# Mutations in a minibinder against a ChrR-like cupin

The target was a ChrR-like cupin domain-containing protein from Actinomycetota.

Target sequence: MTADPNISMPWQTPVAVDDLEPSVYRVLDDGALDTDTWRKTVVAPPMGEAVFYVRLGPGASSPRHWHPSDTVYIVRRGELVIPGEGTYREGEVRWVRGGTAYGPEMGGPDGVEFWFVSMGPFGTIDPDVVPPPPREE

Starting binder sequence: RRYDDLSDEEFEKERKRKIKDLLEFAKEKGFDEEIIEALEDMQNNGLNKELAKKVLKYAIETNDDDNEEFFYAPAVLFFMASDDYYIV

Predicted starting complex, target first:
Amino acid sequence: MTADPNISMPWQTPVAVDDLEPSVYRVLDDGALDTDTWRKTVVAPPMGEAVFYVRLGPGASSPRHWHPSDTVYIVRRGELVIPGEGTYREGEVRWVRGGTAYGPEMGGPDGVEFWFVSMGPFGTIDPDVVPPPPREE
Amino acid sequence: RRYDDLSDEEFEKERKRKIKDLLEFAKEKGFDEEIIEALEDMQNNGLNKELAKKVLKYAIETNDDDNEEFFYAPAVLFFMASDDYYIV
């Protein structure tokens, strides 16, 4: 077991989300950046747990995917829409077991902002490229 | 662009460490030579999405319920080799 320098600290220096720079990553069909969709990284040690603060703008959609670790969404503003699963509103909490493919996930009419916590190593995998492990019944 | 807060040098160091740990584990468990060769290739030549996918698929197919560390490491390695770093 190798100590991760970022994980070996007893605590993270406090971070105000408003002070973090958003990472704008979504490219629209015409090549322009979608500046209303972004992610802020609060904690992302290499190969460990992660804490992000995320916005999906209205109509923004993330494709179907799965994570290796359990993840938690805590909706702070707007609505998170996952067709076939449901809509999560302000104050609601969504817990997802690792190895569960879901999505697309979408911002509602006013978008959505939410905390995202990966409760173990973070990764995002396309199930059409690598299917998740079989689930016990 | 990566989801992490690492410099390019820190990322390269972490990649090498992760592959080294996987190689040690894979050799100890007697994994198929093709998988060991894929890990050695990536150790020497850098991340490769198709090789990382091969390793991850193998890990999923051979996963022992008692060995979650083996599953997590290949999944993260494949993610590090992928272009979609920001999707949660």
């Amino acid at each position: 077991m190798t100590a991760d320098p970022n994980i070996s600290m007893p605590w993270q220096t406090p971070v105000a989300v408003d002070d973090l720079e958003p990472s704008v990553y979504r490219v629209l069909d015409d090549g322009a950046l979608d500046t209303d969709t972004w992610r802020k990284t609060v904690v992302a040690p290499p190969m460990g747990e992660a804490v992000f603060y995320v916005r999906l703008g209205p109509g923004a959609s993330s494709p179907r995917h799965w994570h290796p670790s359990d993840t938690v969404y805590i909706v702070r503003r707007g609505e998170l829409v996952i067709p076939g699963e449901g809509t999560y509103r302000e104050g609601e909490v969504r817990w997802v077991r690792g190895g569960t493919a879901y999505g697309p996930e979408m911002g509602g009419p006013d978008g959505v902002e939410f905390w995202f916590v990966s409760m173990g190593p973070f990764g995002t995998i396309d199930p059409d490229v690598v299917p998740p492990p079989p689930r016990e019944e | 662009r990566r989801y992490d807060d690492l410099s390019d040098e820190e990322f390269e160091k972490e990649r090498k460490r992760k592959i080294k740990d996987l190689l040690e584990f894979a050799k100890e468990k007697g994994f198929d030579e093709e998988i060991i060769e894929a890990l050695e290739d990536m150790q020497n030549n850098g991340l490769n999405k198709e090789l990382a996918k091969k390793v991850l698929k193998y890990a999923i197919e051979t996963n022992d319920d008692d060995n979650e560390e083996f599953f997590y490491a290949p999944a993260v390695l494949f993610f590090m080799a992928s272009d979609d770093y920001y999707i949660v």

All structures and binding outcomes described here came from computational prediction, and none was measured.

## Helices 3 and 4 and the C-terminal tail

The binder mutation A75M was predicted to destabilize the complex relative to its parent, the starting design. A75, in helix 4, had rested against target P68, whereas the methionine variant could not be placed reliably. The helix probably lay too close to the proline ring to admit a long side chain.

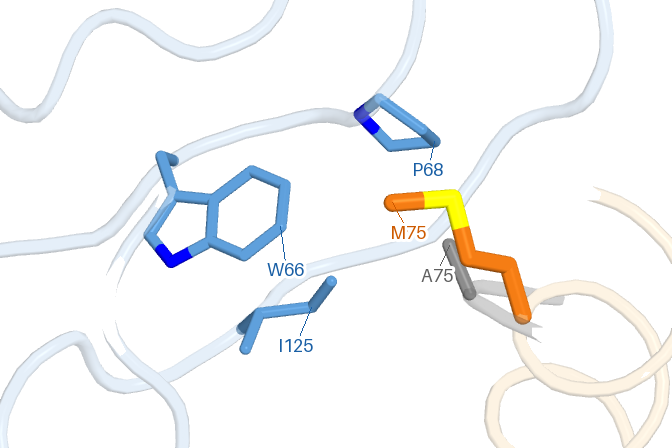
A75M near target W66, P68 and I125, with the old side chain in gray, the new one in orange and target residues in blue. Each close-up shows one of several predicted models, with close polar atoms joined by dashes; some don't hold up in repeat predictions, and the text doesn't count them.

I60P, in helix 3, was also predicted to destabilize the complex. The isoleucine had packed against target W66 and P133, and no dependable arrangement emerged with proline. Proline lacks the amide hydrogen needed for helical hydrogen bonding, so it may have distorted the helix while removing a hydrophobic contact.

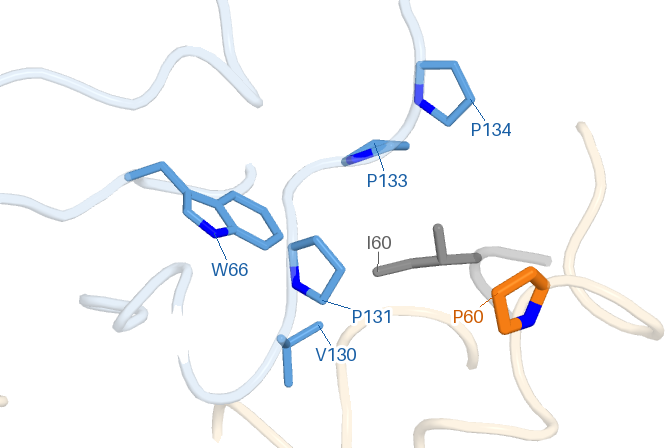
I60P with target W66, V130, P131, P133 and P134.

At the binder's C-terminus, V88G gave a less stable predicted complex. V88 had sat among target F52, V54, F114, F116 and F122, its backbone hydrogen-bonded to target H65, H67, Y73 and Y102. The variant's position was uncertain, but glycine would presumably leave that hydrophobic pocket unfilled and loosen the tail.

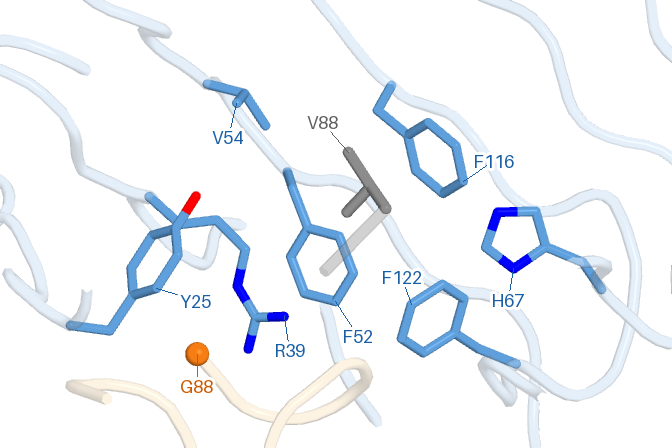
V88G laid onto the parent's pose, with target residues including F52, V54, F116 and F122.

The prediction for K53F, in helix 3, was destabilization. K53 had lain against target V129 and V130, as lysine's hydrocarbon stem allows. Although phenylalanine might seem a natural partner for valines, the variant had no well-defined binding mode, perhaps because a rigid ring fitted less readily than a flexible chain.

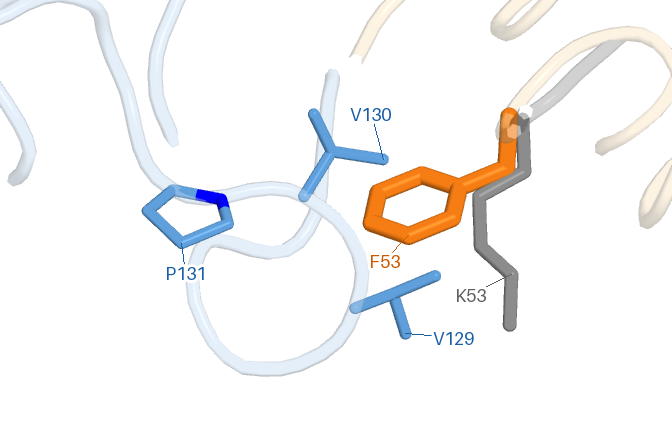
K53F laid onto the parent's pose, beside target V129, V130 and P131.

K53R was likewise predicted to destabilize the complex. No trustworthy geometry replaced the lysine's contacts with target V129 and V130. Since arginine kept the positive charge, charge loss could not explain both results here; the site may have disfavored the broad, flat ends of both replacements.

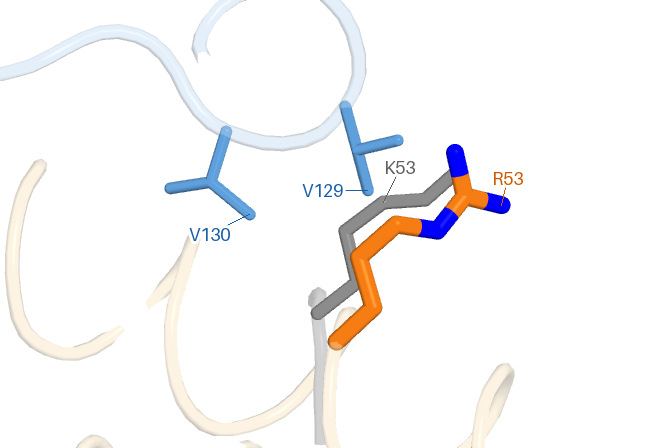
K53R beside target V129 and V130.

With I60R, the modelled complex was destabilized. The packing of I60 against target W66 and P133 gave way to an unresolved placement. A long, charged side chain was probably a poor match for these largely nonpolar rings.

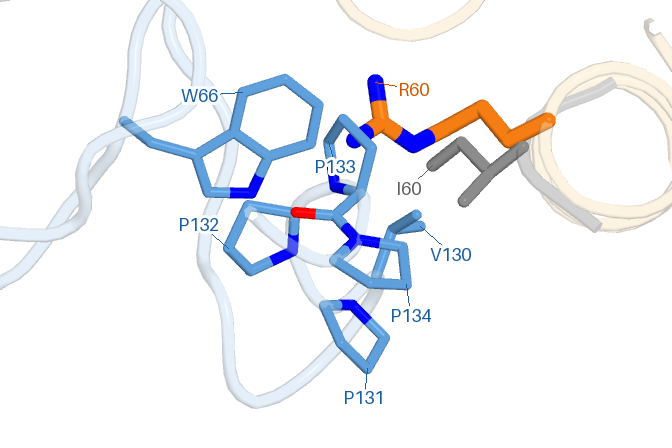
I60R laid onto the parent's pose, with target W66 and V130 through P134.

Y72N, in helix 4, lowered the predicted stability of the complex. The tyrosine had contacted target P68 and P121, and without it the binder's location was unclear. Aromatic faces pair well with proline rings, and the small, polar asparagine likely could not span the same surface.

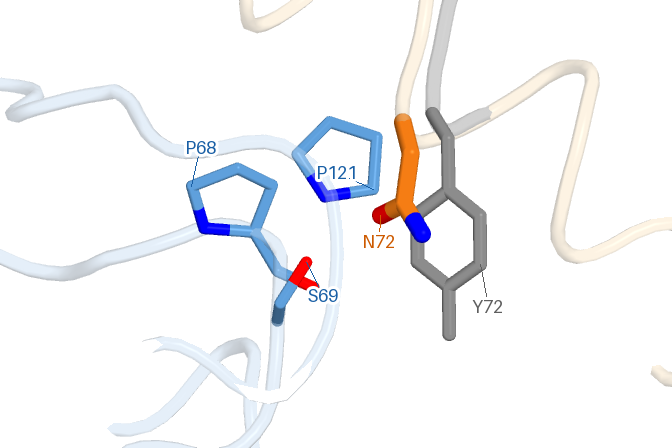
Y72N with target P68, S69 and P121.

Further along that helix, F78H was predicted to destabilize the complex. F78 had leaned on target I125 and V130, while the histidine variant yielded no reliable bound structure. An aromatic ring alone was apparently insufficient, as histidine is smaller and more polar and would suit these aliphatic partners less well.

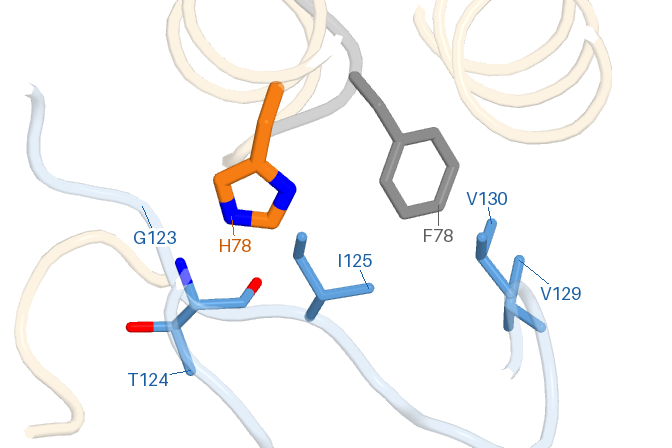
F78H with target G123, T124, I125, V129 and V130.

V88Y came out as destabilizing in the prediction. Valine had occupied the pocket around target F52, V54 and F116, but the tyrosine variant could not be positioned with confidence. Together with V88G, this suggested a size requirement in the starting pose, with glycine too small and tyrosine too bulky.

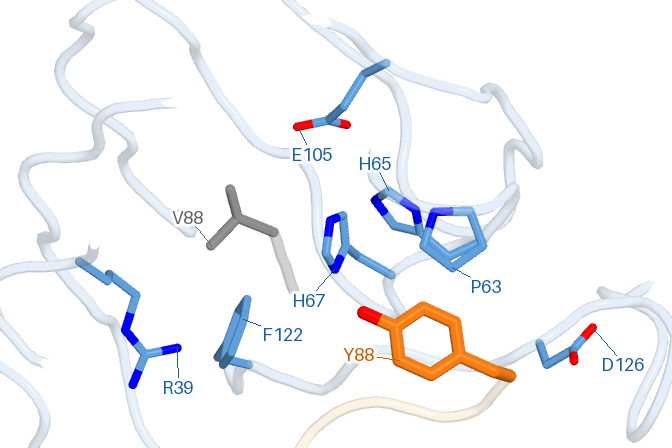
V88Y laid onto the parent's pose, with target residues including H65, H67, E105 and F122.

F79D, in helix 4, was predicted to stabilize the complex greatly, and this variant became the parent. F79 had covered target F122, G123 and T124; D79 touched only G123, and the binder shifted. In the tail, binder Y86 left target S23 and Y25 for P63, H65 and T124, while binder Y85 lost its backbone hydrogen bond to target R39. A small polar residue may have suited the exposed backbone around target G123, letting the binder settle where the bulky ring had not allowed. The gain seemed to belong to this wider rearrangement, since local packing actually decreased.

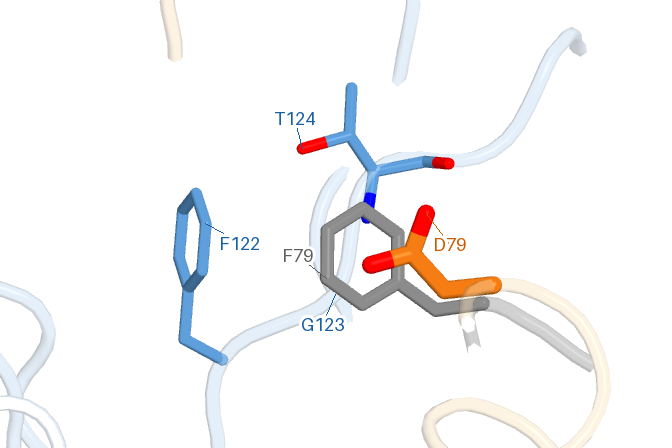
F79D against target F122, G123 and T124.

## Helix 1, helix 3 and the N-terminal loop

Adding K18I in helix 1 produced a large predicted stabilization, and the mutation was carried forward with F79D. K18 had packed against target P46 and M47 and hydrogen-bonded to the P46 backbone. I18 kept only the M47 contact, but new packing appeared elsewhere: binder Y3 met target F122, binder L56 met target I125, and binder V76 met target P46. A compact hydrophobic partner for the methionine plausibly seated the whole binder better, outweighing the lost hydrogen bond.

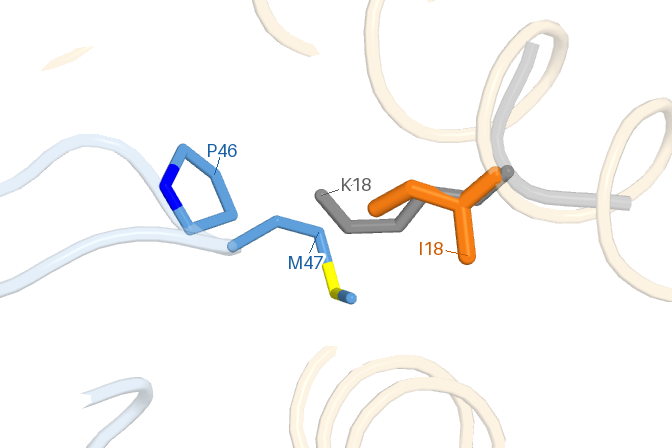
K18I beside target P46 and M47.

On this new parent, I60V left predicted stability essentially unchanged and was not kept. Valine preserved the contacts with target W66 and P133, although binder F78 lost touch with target V130. Unlike proline and arginine, which had been tried in the starting design, it retained the branched hydrophobic character that this site appeared to need.

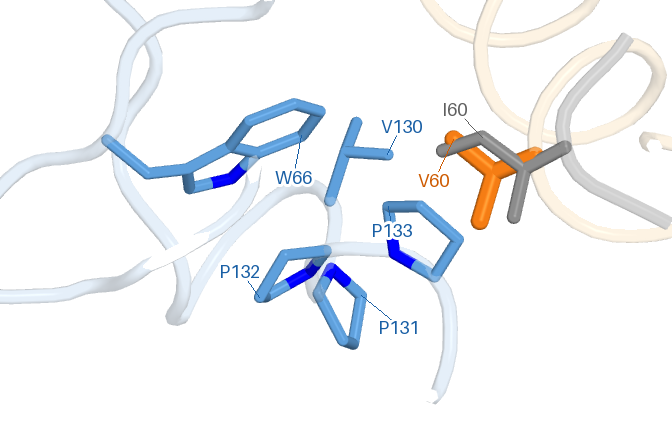
I60V with target W66 and V130 through P133.

Y3F, in the N-terminal loop, was predicted to destabilize the complex. Y3 had reached both target P46 and F122, whereas F3 contacted only P46. The hydroxyl may have extended or oriented the side chain toward F122, though no hydrogen bond to the target was identified for it.

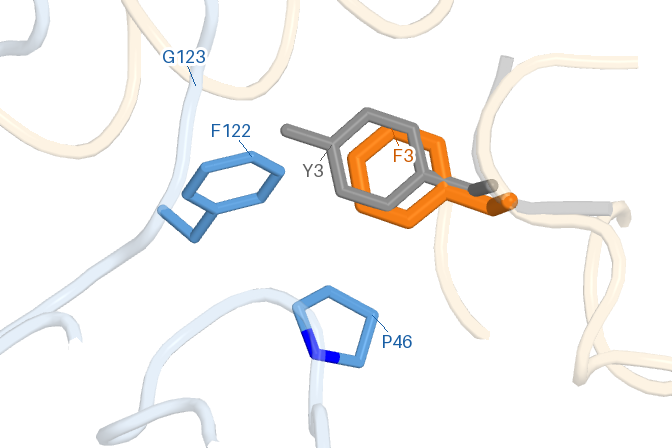
Y3F with target P46, F122 and G123.

K57R, in helix 3, made no appreciable difference to modelled stability, so the parent stood. Arginine maintained the lysine's packing against target V130 and added a hydrogen bond to the target V129 backbone. Competition from water may have left that bond with little net value.

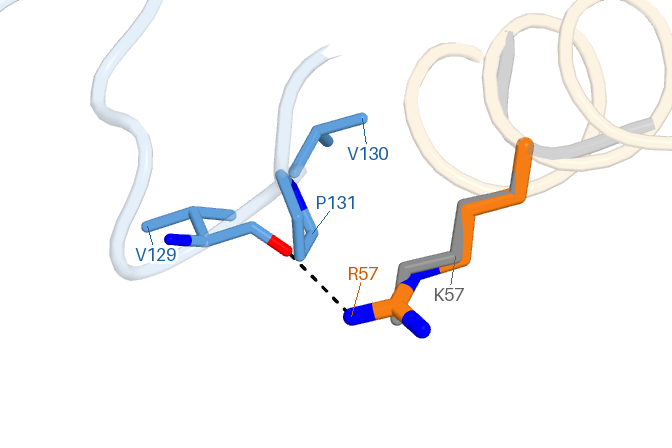
K57R near target V129, V130 and P131.

## The helices and their flanking loops

P74A, in helix 4, was predicted to stabilize the complex and joined F79D and K18I in the parent. Neither proline nor alanine made a persistent contact with the target. Elsewhere, binder M80 gained packing against target P46, and binder D4 lost its hydrogen bond and packing with target Y25. These contacts did not readily explain the gain. Alanine favors helices, so it may have regularized the segment that presented binder F71, Y72, A75 and V76 to the target.

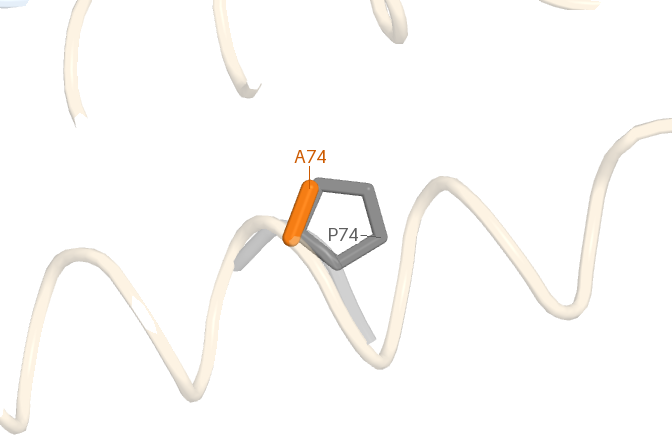
P74A, with no target residue close enough to be drawn.

The helix 1 mutation E14Q was predicted neither to stabilize nor to destabilize the complex, and was set aside. Both side chains lay against target P46, while binder K57 lost its contact with target V130 in the variant. The negative charge seemed unimportant beside this nonpolar partner.

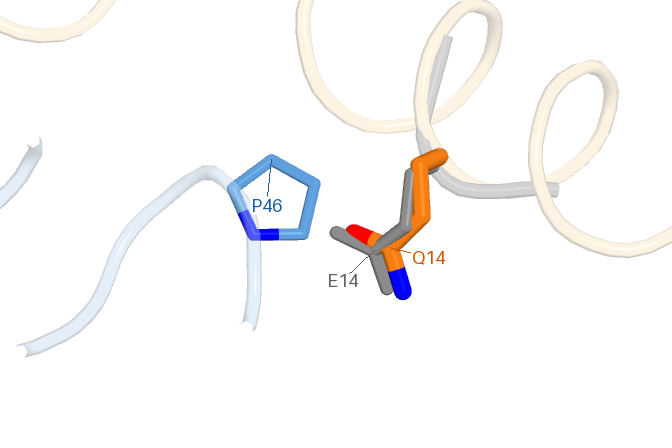
E14Q next to target P46.

K57Y roughly matched the parent in predicted stability and was not retained. Tyrosine kept the contact with target V130, extended to P131 and hydrogen-bonded to the V129 backbone. As with K57R, extra contacts brought no clear benefit, suggesting a tolerant position that contributed little.

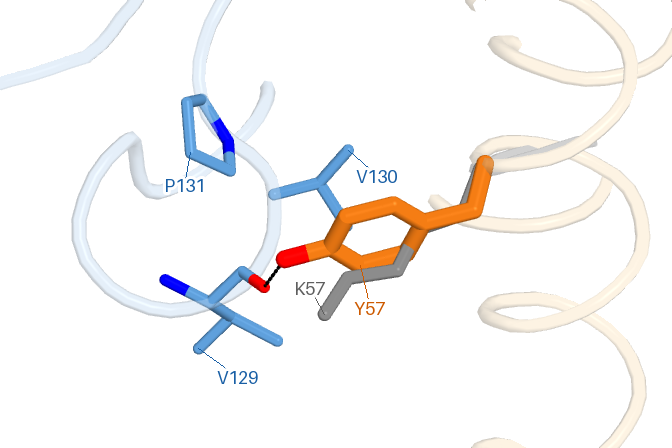
K57Y near target V129, V130 and P131.

In the C-terminal tail, Y85R was predicted to destabilize the complex. Y85 had rested on target R26, but R85 found no lasting partner on the target. An aromatic ring can lie favorably against arginine, whereas another positive charge was probably repelled.

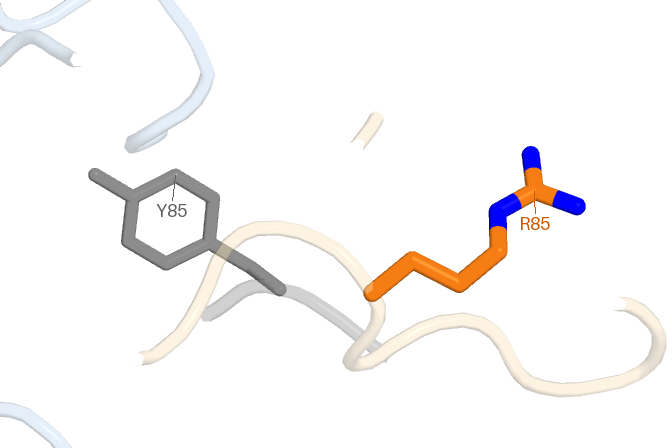
Y85R with the old binder laid onto the new pose and no target residue close enough to be drawn.

D5Y, in the N-terminal loop, was about neutral for predicted stability and was not adopted. D5 had touched target T41 alone; tyrosine also reached A44 and F52 and hydrogen-bonded to the A44 backbone. Binder K57 meanwhile lost contact with target V130. The contacts did not make clear why the broader footprint brought no gain.

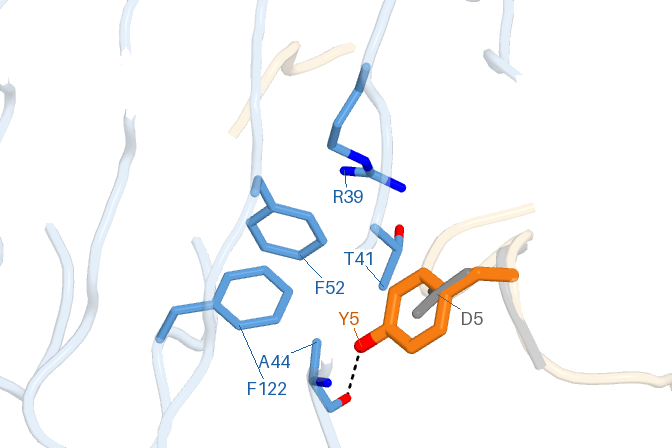
D5Y with target R39, T41, A44, F52 and F122.

## The interface as a whole

The best design carried K18I, P74A and F79D. Its interface was modelled with confidence, and the complex was predicted to be far more stable than the starting one.

Final binder sequence: RRYDDLSDEEFEKERKRIIKDLLEFAKEKGFDEEIIEALEDMQNNGLNKELAKKVLKYAIETNDDDNEEFFYAAAVLFDMASDDYYIV

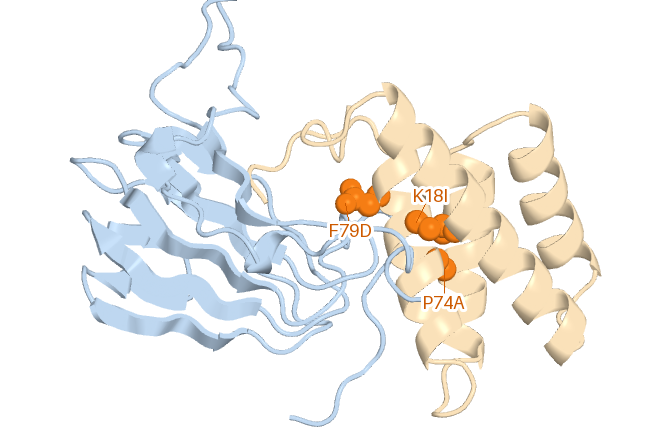
The final complex, with the target in pale blue, the binder in pale orange and the side chains changed by K18I, P74A and F79D as orange spheres.

The predictions favored a binder that covered the target's loops with well-fitted nonpolar side chains. Target P46 and M47 were covered by binder Y3, I18, V76 and their neighbors, with isoleucine preferred to lysine at 18 and tyrosine to phenylalanine at 3. The surface formed by target W66, P68, P121 and P133 suited a branched aliphatic residue at binder position 60, an aromatic ring at 72 and a small residue at 75. Along target I125, V129 and V130, binder F78 and K53 fared better than their replacements. The preferences at 53, 72, 75 and 78 were tested only before the binder shifted.

Polarity was favored at binder position 79, where aspartate ultimately hydrogen-bonded to the target T124 backbone, and helix 4 did better with alanine at 74. In the tail, tyrosine at 85 suited target R26. Binder I87 ended up against target W38, V54 and L56, with backbone hydrogen bonds to R39 and S62, while binder V88, preferred to glycine and tyrosine in the starting pose, still touched target F116.

The predictions argued against proline at binder helix positions 60 and 74, bulk at 75 and 79, polar replacements at 60, 72 and 78, and a positive charge facing target R26. Extra contacts from binder positions 5 and 57 earned no clear advantage, while the largest predicted gains accompanied changes in contacts well beyond the mutated residue.